# Side-chain replacements in a minibinder against transcription elongation factor GreAB

The target was transcription elongation factor GreAB from a Clostridiales bacterium.

Target sequence: MADSIFITNHDRKRLKELLTTQISSEEALGPHVRKLENEINKATIIHPDQADSKLITMNSVILLSLDGADMELSLVYPNEAEVSENKVSILSPIGTAILGYSEGDTIQWDVPSGTTEILIKEIVYQPESAWHDDGDES

Starting binder: SLKAAEKKLKELKKKANKLLKKGKNASKEEVEDLEEEQLDFVDYVEERYGEEGKEIVKEVYLIMEFFFPQYFPKNQ

Here is the predicted structure of the unmutated complex.
């Protein structure tokens, strides 16, 4: 595995601001948030124009396989989380686990009944790629 | 039936979403009720449907993980 994830400079800035607010106002929502902070601090910073289309970035829509059961998730900021629409907060354990991974990657997800594997099957939508394809948006 | 379990899952998602919108305004009792309901539902689905219900159980775990991470040992 790589030593660090890739993150766009825009996402890094917003995530650092979020984590600063979270740490000062919430004491211990979970150790996964601390791991996320560490990953962001170590991350390789790239420009949105340089983001590989298979990279999970903020606001991406991802097709996952959870032990063979397919599910589509959106990776969003906390204010946009919506359980009924599978909009998963970056501050949730699964959200923190997938940021910066790519199509084809496998991640372990421990649940009460045992370990489940998450396979990143497809990046259905990536804002950075969609903006490039249109050519009109910067 | 499995269709009935899927309807219950949809109701749980709606209840969880409402609690998510409340944030700090959610009462301790509302949070505890959701917690018990989710655990009971997982047990029910696993007992009655086994492997056929695994997708439903995984979706409940996604909700539980957000609200009740103490049931999920380290994911990293």
């Amino acid at each position: 595995m790589a030593d660090s994830i890739f993150i766009t400079n825009h996402d890094r800035k917003r995530l650092k601001e979020l984590l600063t607010t979270q740490i000062s106002s919430e004491e211990a929502l979970g150790p996964h948030v601390r791991k996320l902070e560490n990953e962001i601090n170590k991350a390789t910073i790239i420009h949105p124009d340089q983001a590989d289309s298979k990279l999970i970035t903020m606001n991406s829509v991802i097709l996952l396989s959870l032990d063979g059961a397919d599910m589509e998730l959106s990776l969003v900021y906390p204010n946009e989380a919506e359980v009924s629409e599978n909009k998963v907060s970056i501050l949730s354990p699964i959200g923190t686990a997938i940021l910066g991974y790519s199509e084809g990657d496998t991640i372990q997800w421990d649940v009460p009944s045992g370990t489940t594997e998450i396979l990143i099957k497809e990046i259905v939508y990536q804002p950075e790629s969609a903006w490039h394809d249109d050519g009109d948006e910067s | 039936s499995l269709k009935a379990a899927e309807k219950k899952l949809k109701e749980l998602k709606k209840k969880a979403n409402k609690l998510l919108k409340k944030g700090k305004n959610a009462s301790k009792e509302e949070v505890e009720d959701l917690e018990e309901e989710q655990l009971d539902f997982v047990d029910y689905v696993e007992e009655r449907y086994g492997e056929e219900g695994k997708e439903i159980v995984k979706e409940v775990y996604l909700i539980m993980e957000f609200f009740f991470p103490q049931y999920f040992p380290k994911n990293q």

All structures and binding changes here came from a model's predictions, not from measurement.

## Glutamate 46 to valine, glutamine 76 to alanine

Replacing binder glutamate 46 with valine and glutamine 76 with alanine lowered computed binding. Glu46 had grazed target Ser113, and the terminal Gln76 had rested against target Lys35. The new design could not be placed reliably, leaving the cause unclear.

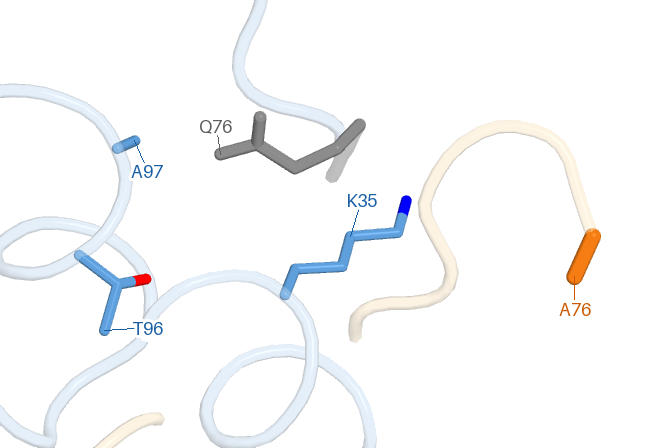
Glutamine 76 to alanine, overlaid on the parent's pose near target Lys35, with the old side chain gray, the new one orange and target residues blue. The close-ups each come from a single predicted structure, whose polar contacts are dashed; a bond that most other predictions lack is treated as absent in the text.

## Glutamate 65 to phenylalanine

Changing glutamate 65 to phenylalanine left the ranking about level, and the parent stayed. In the binder's third helix, Glu65 had hydrogen-bonded to target Trp109 and the Ile94 backbone. The ring instead packed against target Trp109, Val111 and Pro112 in a shifted pose, perhaps making up for those bonds.

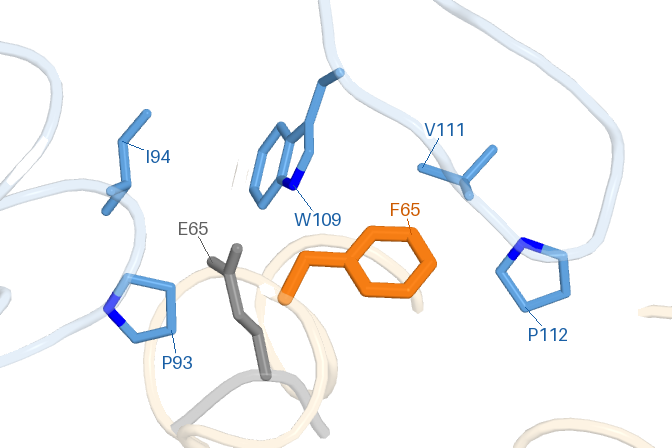
Glutamate 65 to phenylalanine, with target Ile94, Trp109, Val111 and Pro112.

## Lysine 74 to histidine

Lysine 74 to histidine was computed to be roughly neutral and was not kept. The lysine had only brushed target Asp110, so there may have been little to lose, although the new pose was uncertain.

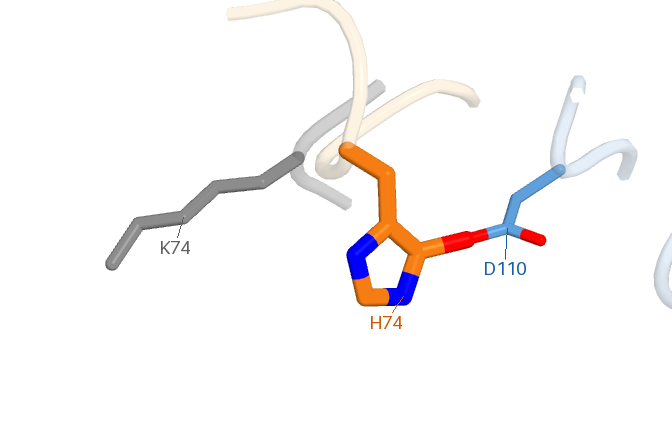
Lysine 74 to histidine, beside target Asp110.

## Alanine 16 to asparagine, asparagine 17 to serine

With alanine 16 changed to asparagine and asparagine 17 to serine, the design underperformed in silico. In the first helix, Ala16 had skimmed target Val83 and Asn17 had hydrogen-bonded to its backbone. Serine might have been too short for that bond, but no dependable pose emerged, and either replacement could have been responsible.

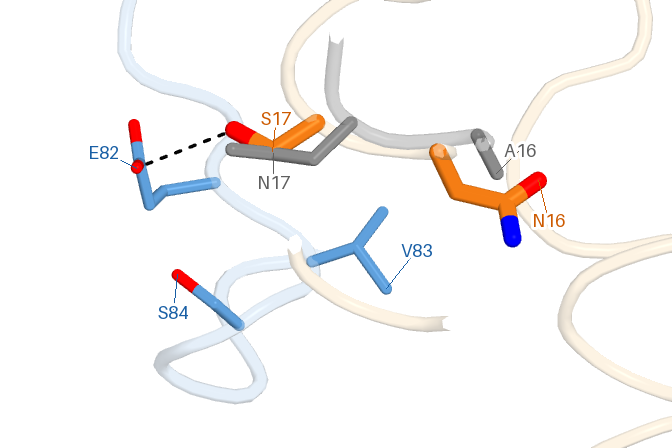
Alanine 16 to asparagine and asparagine 17 to serine, near target Glu82, Val83 and Ser84.

## Glutamate 65 to histidine

Glutamate 65 to histidine gave a poorer predicted binder. Its pose was unresolved, but histidine may have offered neither glutamate's hydrogen bonds to target Ile94 and Trp109 nor phenylalanine's compensating nonpolar surface.

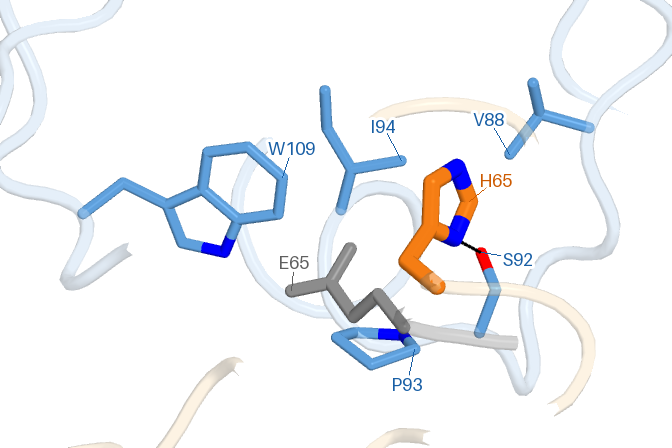
Glutamate 65 to histidine, among target Ser92, Pro93, Ile94 and Trp109.

## Glutamate 55 to arginine, lysine 58 to phenylalanine, proline 73 to leucine

A design combining glutamate 55 to arginine, lysine 58 to phenylalanine and proline 73 to leucine outperformed the parent in silico and took its place. Lys58 had formed a salt bridge with target Asp67, whereas Phe58 nestled among target Leu66, Asp67, Met71, Trp109 and Thr116, a largely nonpolar patch suited to a ring. The pose shifted, and binder Lys54 took over the salt bridge.

Leu73 reached target Pro31, where proline had made no lasting contact, while Arg55 loosened the old contact with target Ala69. Added hydrophobic packing plausibly helped, but no replacement could be credited alone.

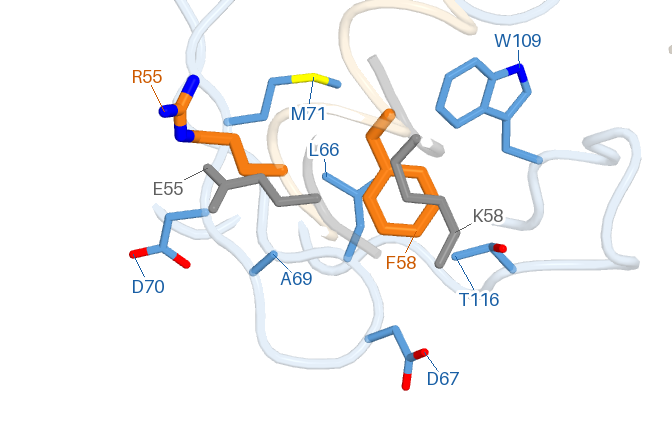
Lysine 58 to phenylalanine and glutamate 55 to arginine, with target Leu66, Asp67, Ala69, Met71 and Trp109.

## Lysine 21 to aspartate

Computed binding hardly moved with lysine 21 to aspartate, so the parent remained. Lys21 had only skirted target Ala81 and Glu82. Aspartate made no stable contact, and binder Asn17 lost a hydrogen bond to target Glu82, apparently at little cost.

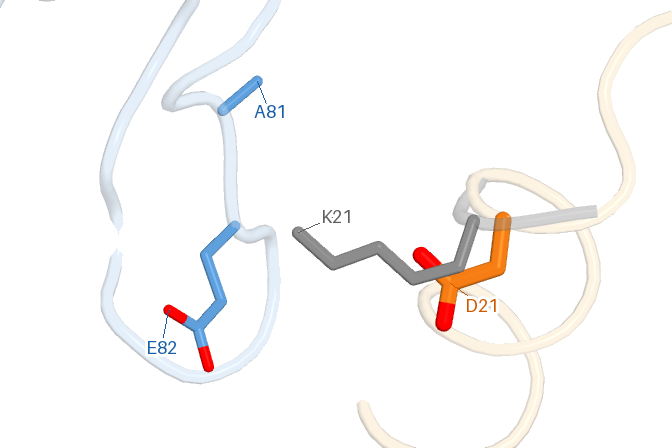
Lysine 21 to aspartate, near target Ala81 and Glu82.

## Phenylalanine 58 to methionine, leucine 62 to lysine

Phenylalanine 58 to methionine together with leucine 62 to lysine ranked far lower. Leu62 had sat against target Met71, Val88, Ile94 and Trp109, next to the Phe58 patch. Burying a charge there would probably be costly, though losing the ring could also have mattered, and no reliable pose was found.

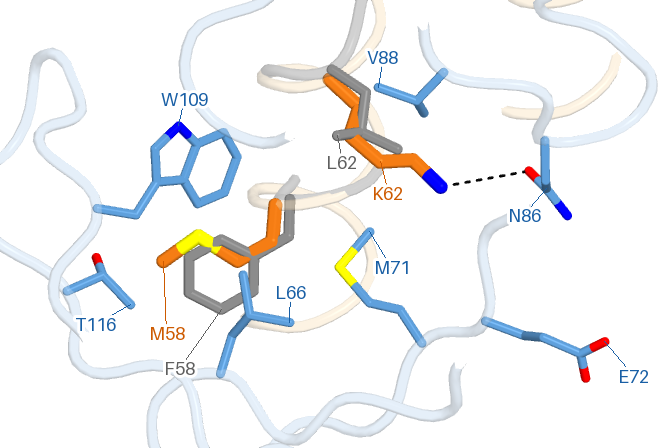
Leucine 62 to lysine and phenylalanine 58 to methionine, with target Leu66, Met71, Val88 and Trp109.

## Glutamate 65 to lysine, tyrosine 71 to phenylalanine, phenylalanine 72 to leucine

The combination of glutamate 65 to lysine, tyrosine 71 to phenylalanine and phenylalanine 72 to leucine was computed to be unfavorable. Lys65 still touched target Trp109 but lacked glutamate's hydrogen bonds to it, Ser92 and Ile94. Binder positions 71 and 72 lost contact around target Pro112, and the shifted pose drew binder Tyr61 and Leu62 off Trp109. Any of these losses could have contributed.

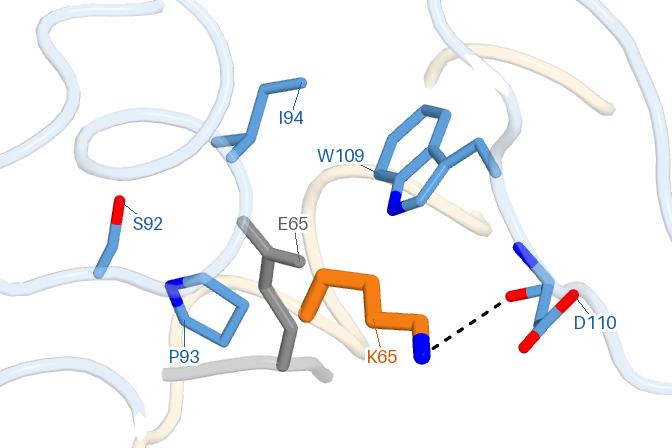
Glutamate 65 to lysine, with target Ser92, Ile94, Trp109 and Asp110.

## Isoleucine 63 to alanine, tyrosine 71 to arginine

Isoleucine 63 to alanine with tyrosine 71 to arginine gave a better predicted binder, which became the parent. Ala63 retained little of isoleucine's contact with target Val83, which binder Ala16 now packed against. Arg71, like the tyrosine, only grazed the target around Pro112. These small changes did not clearly explain the gain.

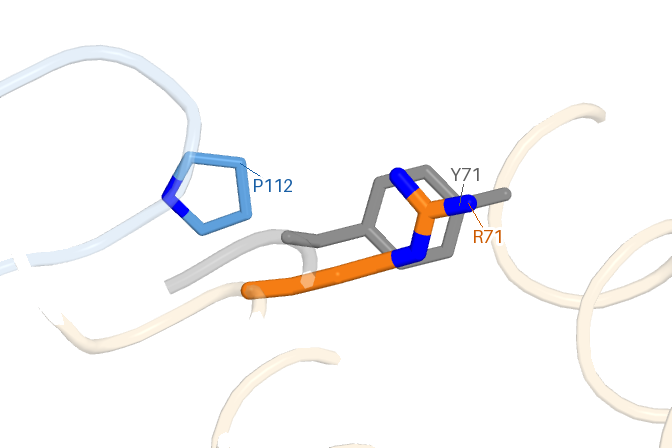
Tyrosine 71 to arginine, beside target Pro112.

## Asparagine 17 to tryptophan

Computed binding went down with asparagine 17 to tryptophan. The ring still touched target Val83 but lacked the hydrogen bond to its backbone. Binder Ala16, Leu20 and Leu73 also lost their packing, suggesting that the bulky ring disturbed the fit.

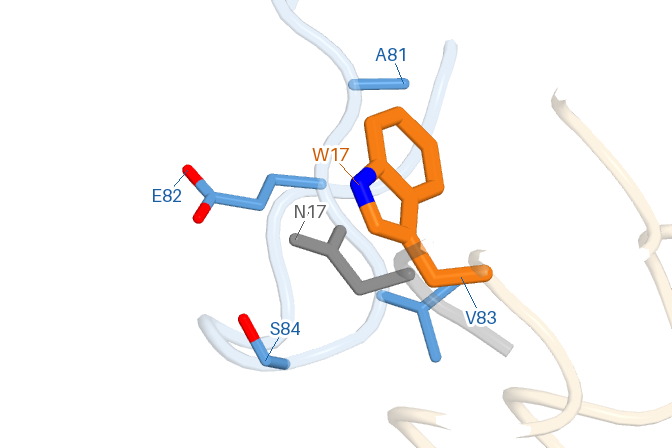
Asparagine 17 to tryptophan, against target Ala81, Glu82, Val83 and Ser84.

## Lysine 7 to arginine

Lysine 7 to arginine ranked higher and was carried forward. Neither side chain made lasting contact with the target from this site in the first helix. Binder Phe66 gained packing against target Glu82 and Lys87, but how the replacement led to that was unclear.

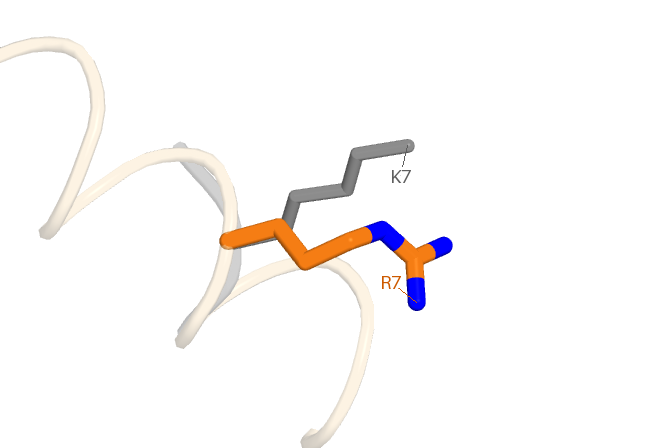
Lysine 7 to arginine, with no target residue close enough to be drawn.

## Asparagine 17 to histidine, lysine 24 to histidine

Replacing both asparagine 17 and lysine 24 with histidine underperformed in silico. His17 lay against target Glu82 and Val83 without asparagine's hydrogen bonds to them, and binder Ala16 lost its packing. Loop position 24 had no stable contact before or after, making position 17 the likelier cause.

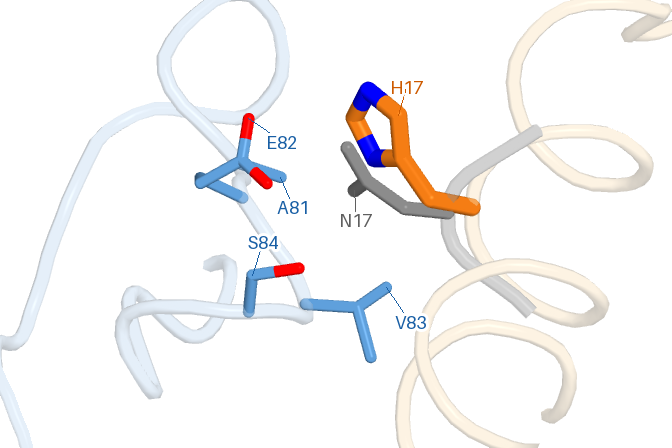
Asparagine 17 to histidine, with target Ala81, Glu82, Val83 and Ser84.

## Proline 69 to isoleucine

Computed binding rose sharply with proline 69 to isoleucine, and this design became the parent. Pro69 had touched target Pro93, whereas Ile69 packed against target Leu91 and Ser92. Isoleucine offers more nonpolar surface and, unlike proline, a backbone NH, which may have steadied the third helix.

In the shifted pose, binder Phe68 met target Leu29, binder Phe72 met target Ser25, and binder Gln70 hydrogen-bonded to the target's Pro78 backbone. These gains apparently outweighed contacts lost by the first helix, including Asn17's bond to target Val83.

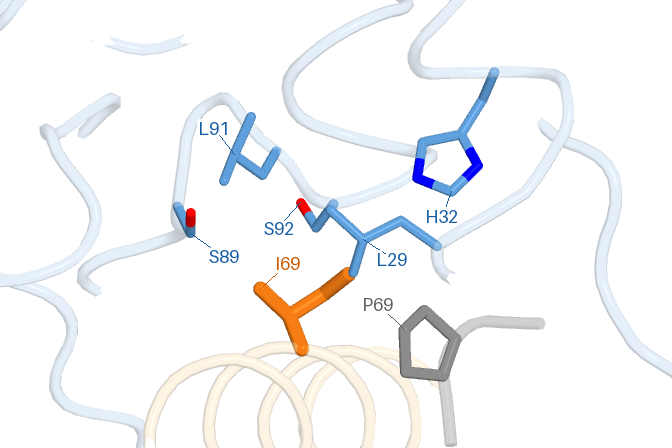
Proline 69 to isoleucine, with the old binder overlaid on the new pose near target Leu29, Leu91 and Ser92.

## Lysine 54 to leucine

Lysine 54 to leucine produced a much poorer predicted binder. Uncharged leucine could not keep the salt bridge to target Asp67 and only brushed that residue and Ala69. Binder Phe58 lost target Trp109, and the recent Phe68 and Gln70 contacts vanished, suggesting that the bridge helped hold the whole helix in position.

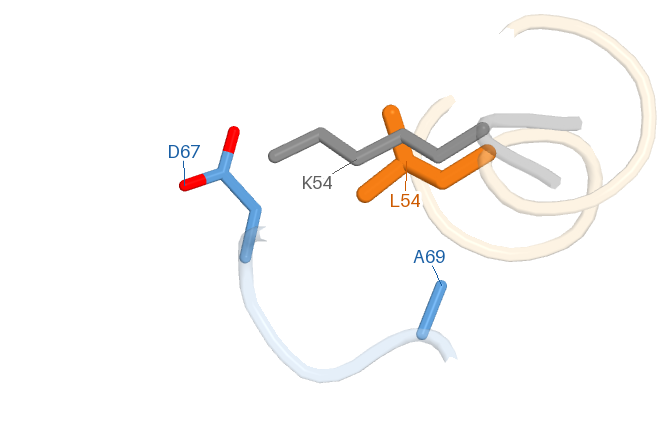
Lysine 54 to leucine, near target Asp67 and Ala69.

## Leucine 73 to isoleucine

The design with leucine 73 changed to isoleucine ranked far below the parent. Leucine had spanned target Pro78 and Leu91, but isoleucine, which branches nearer the backbone, reached only Leu91. Binder Phe58, Phe68 and Gln70 also lost contacts, so shape seemed to matter as well as hydrophobicity.

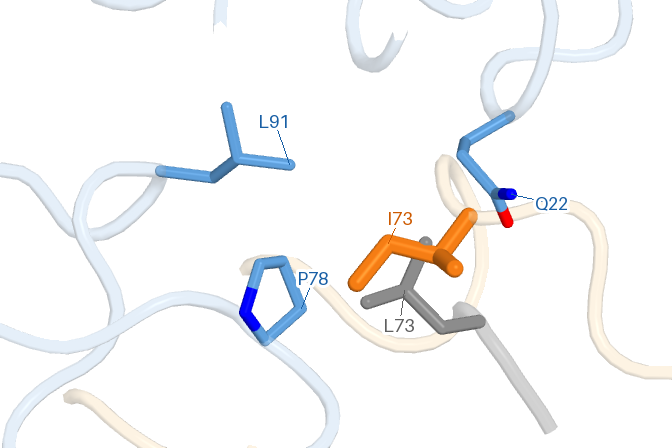
Leucine 73 to isoleucine, with target Gln22, Pro78 and Leu91.

## Phenylalanine 58 to arginine

Phenylalanine 58 to arginine was computed to be strongly unfavorable. No trustworthy pose emerged, but a charged group probably fitted poorly where the ring had covered target Leu66, Met71, Trp109 and Thr116. Lysine had occupied this position earlier, though in a different pose.

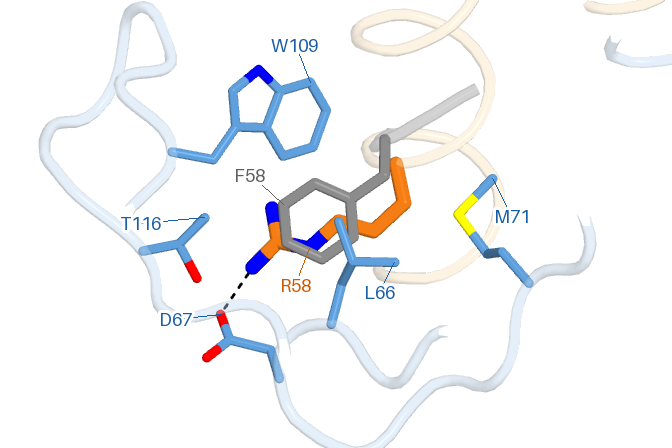
Phenylalanine 58 to arginine, among target Leu66, Asp67, Met71, Trp109 and Thr116.

## What this target wants from a binder

The best design carried Arg7, Arg55, Phe58, Ala63, Ile69, Arg71 and Leu73. It ranked far above the starting binder, with a confidently predicted interface.

Final binder: SLKAAERKLKELKKKANKLLKKGKNASKEEVEDLEEEQLDFVDYVEERYGEEGKRIVFEVYLAMEFFFIQRFLKNQ

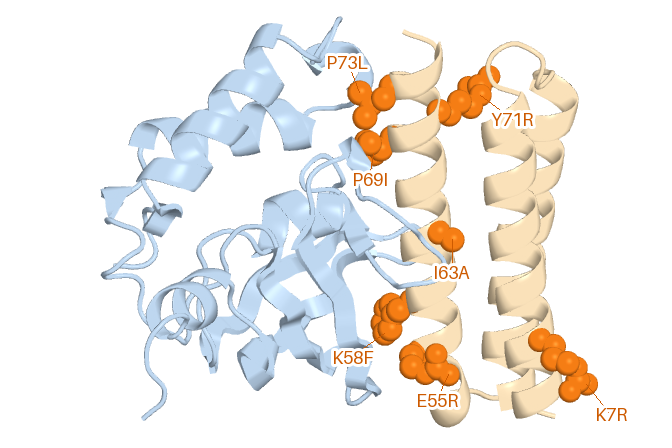
The final complex, with the target pale blue, the binder pale orange and side chains that differ from the start as orange spheres.

The predictions favored an interface carried mainly by the binder's third helix. Hydrophobic Phe58, Tyr61 and Leu62 covered the patch around target Met71 and Trp109. Further along, Ile69 and Leu73 met target Leu91, while Phe68 and Phe72 met target Leu29.

Polar partners complemented that packing. The predictions favored a positive charge at binder position 54 for target Asp67, and a hydrogen-bond acceptor at 65 for target Trp109 and the Ile94 backbone, although phenylalanine there was tolerated in an early design. Asparagine at 17, which ended up bonded to target Glu82, ranked above every alternative tried.

The predictions argued against proline at binder position 69, isoleucine at 73, leucine at 54, histidine at 65 and bulky rings at 17. They also disfavored designs that put a positive charge into the hydrophobic patch at 58 or 62.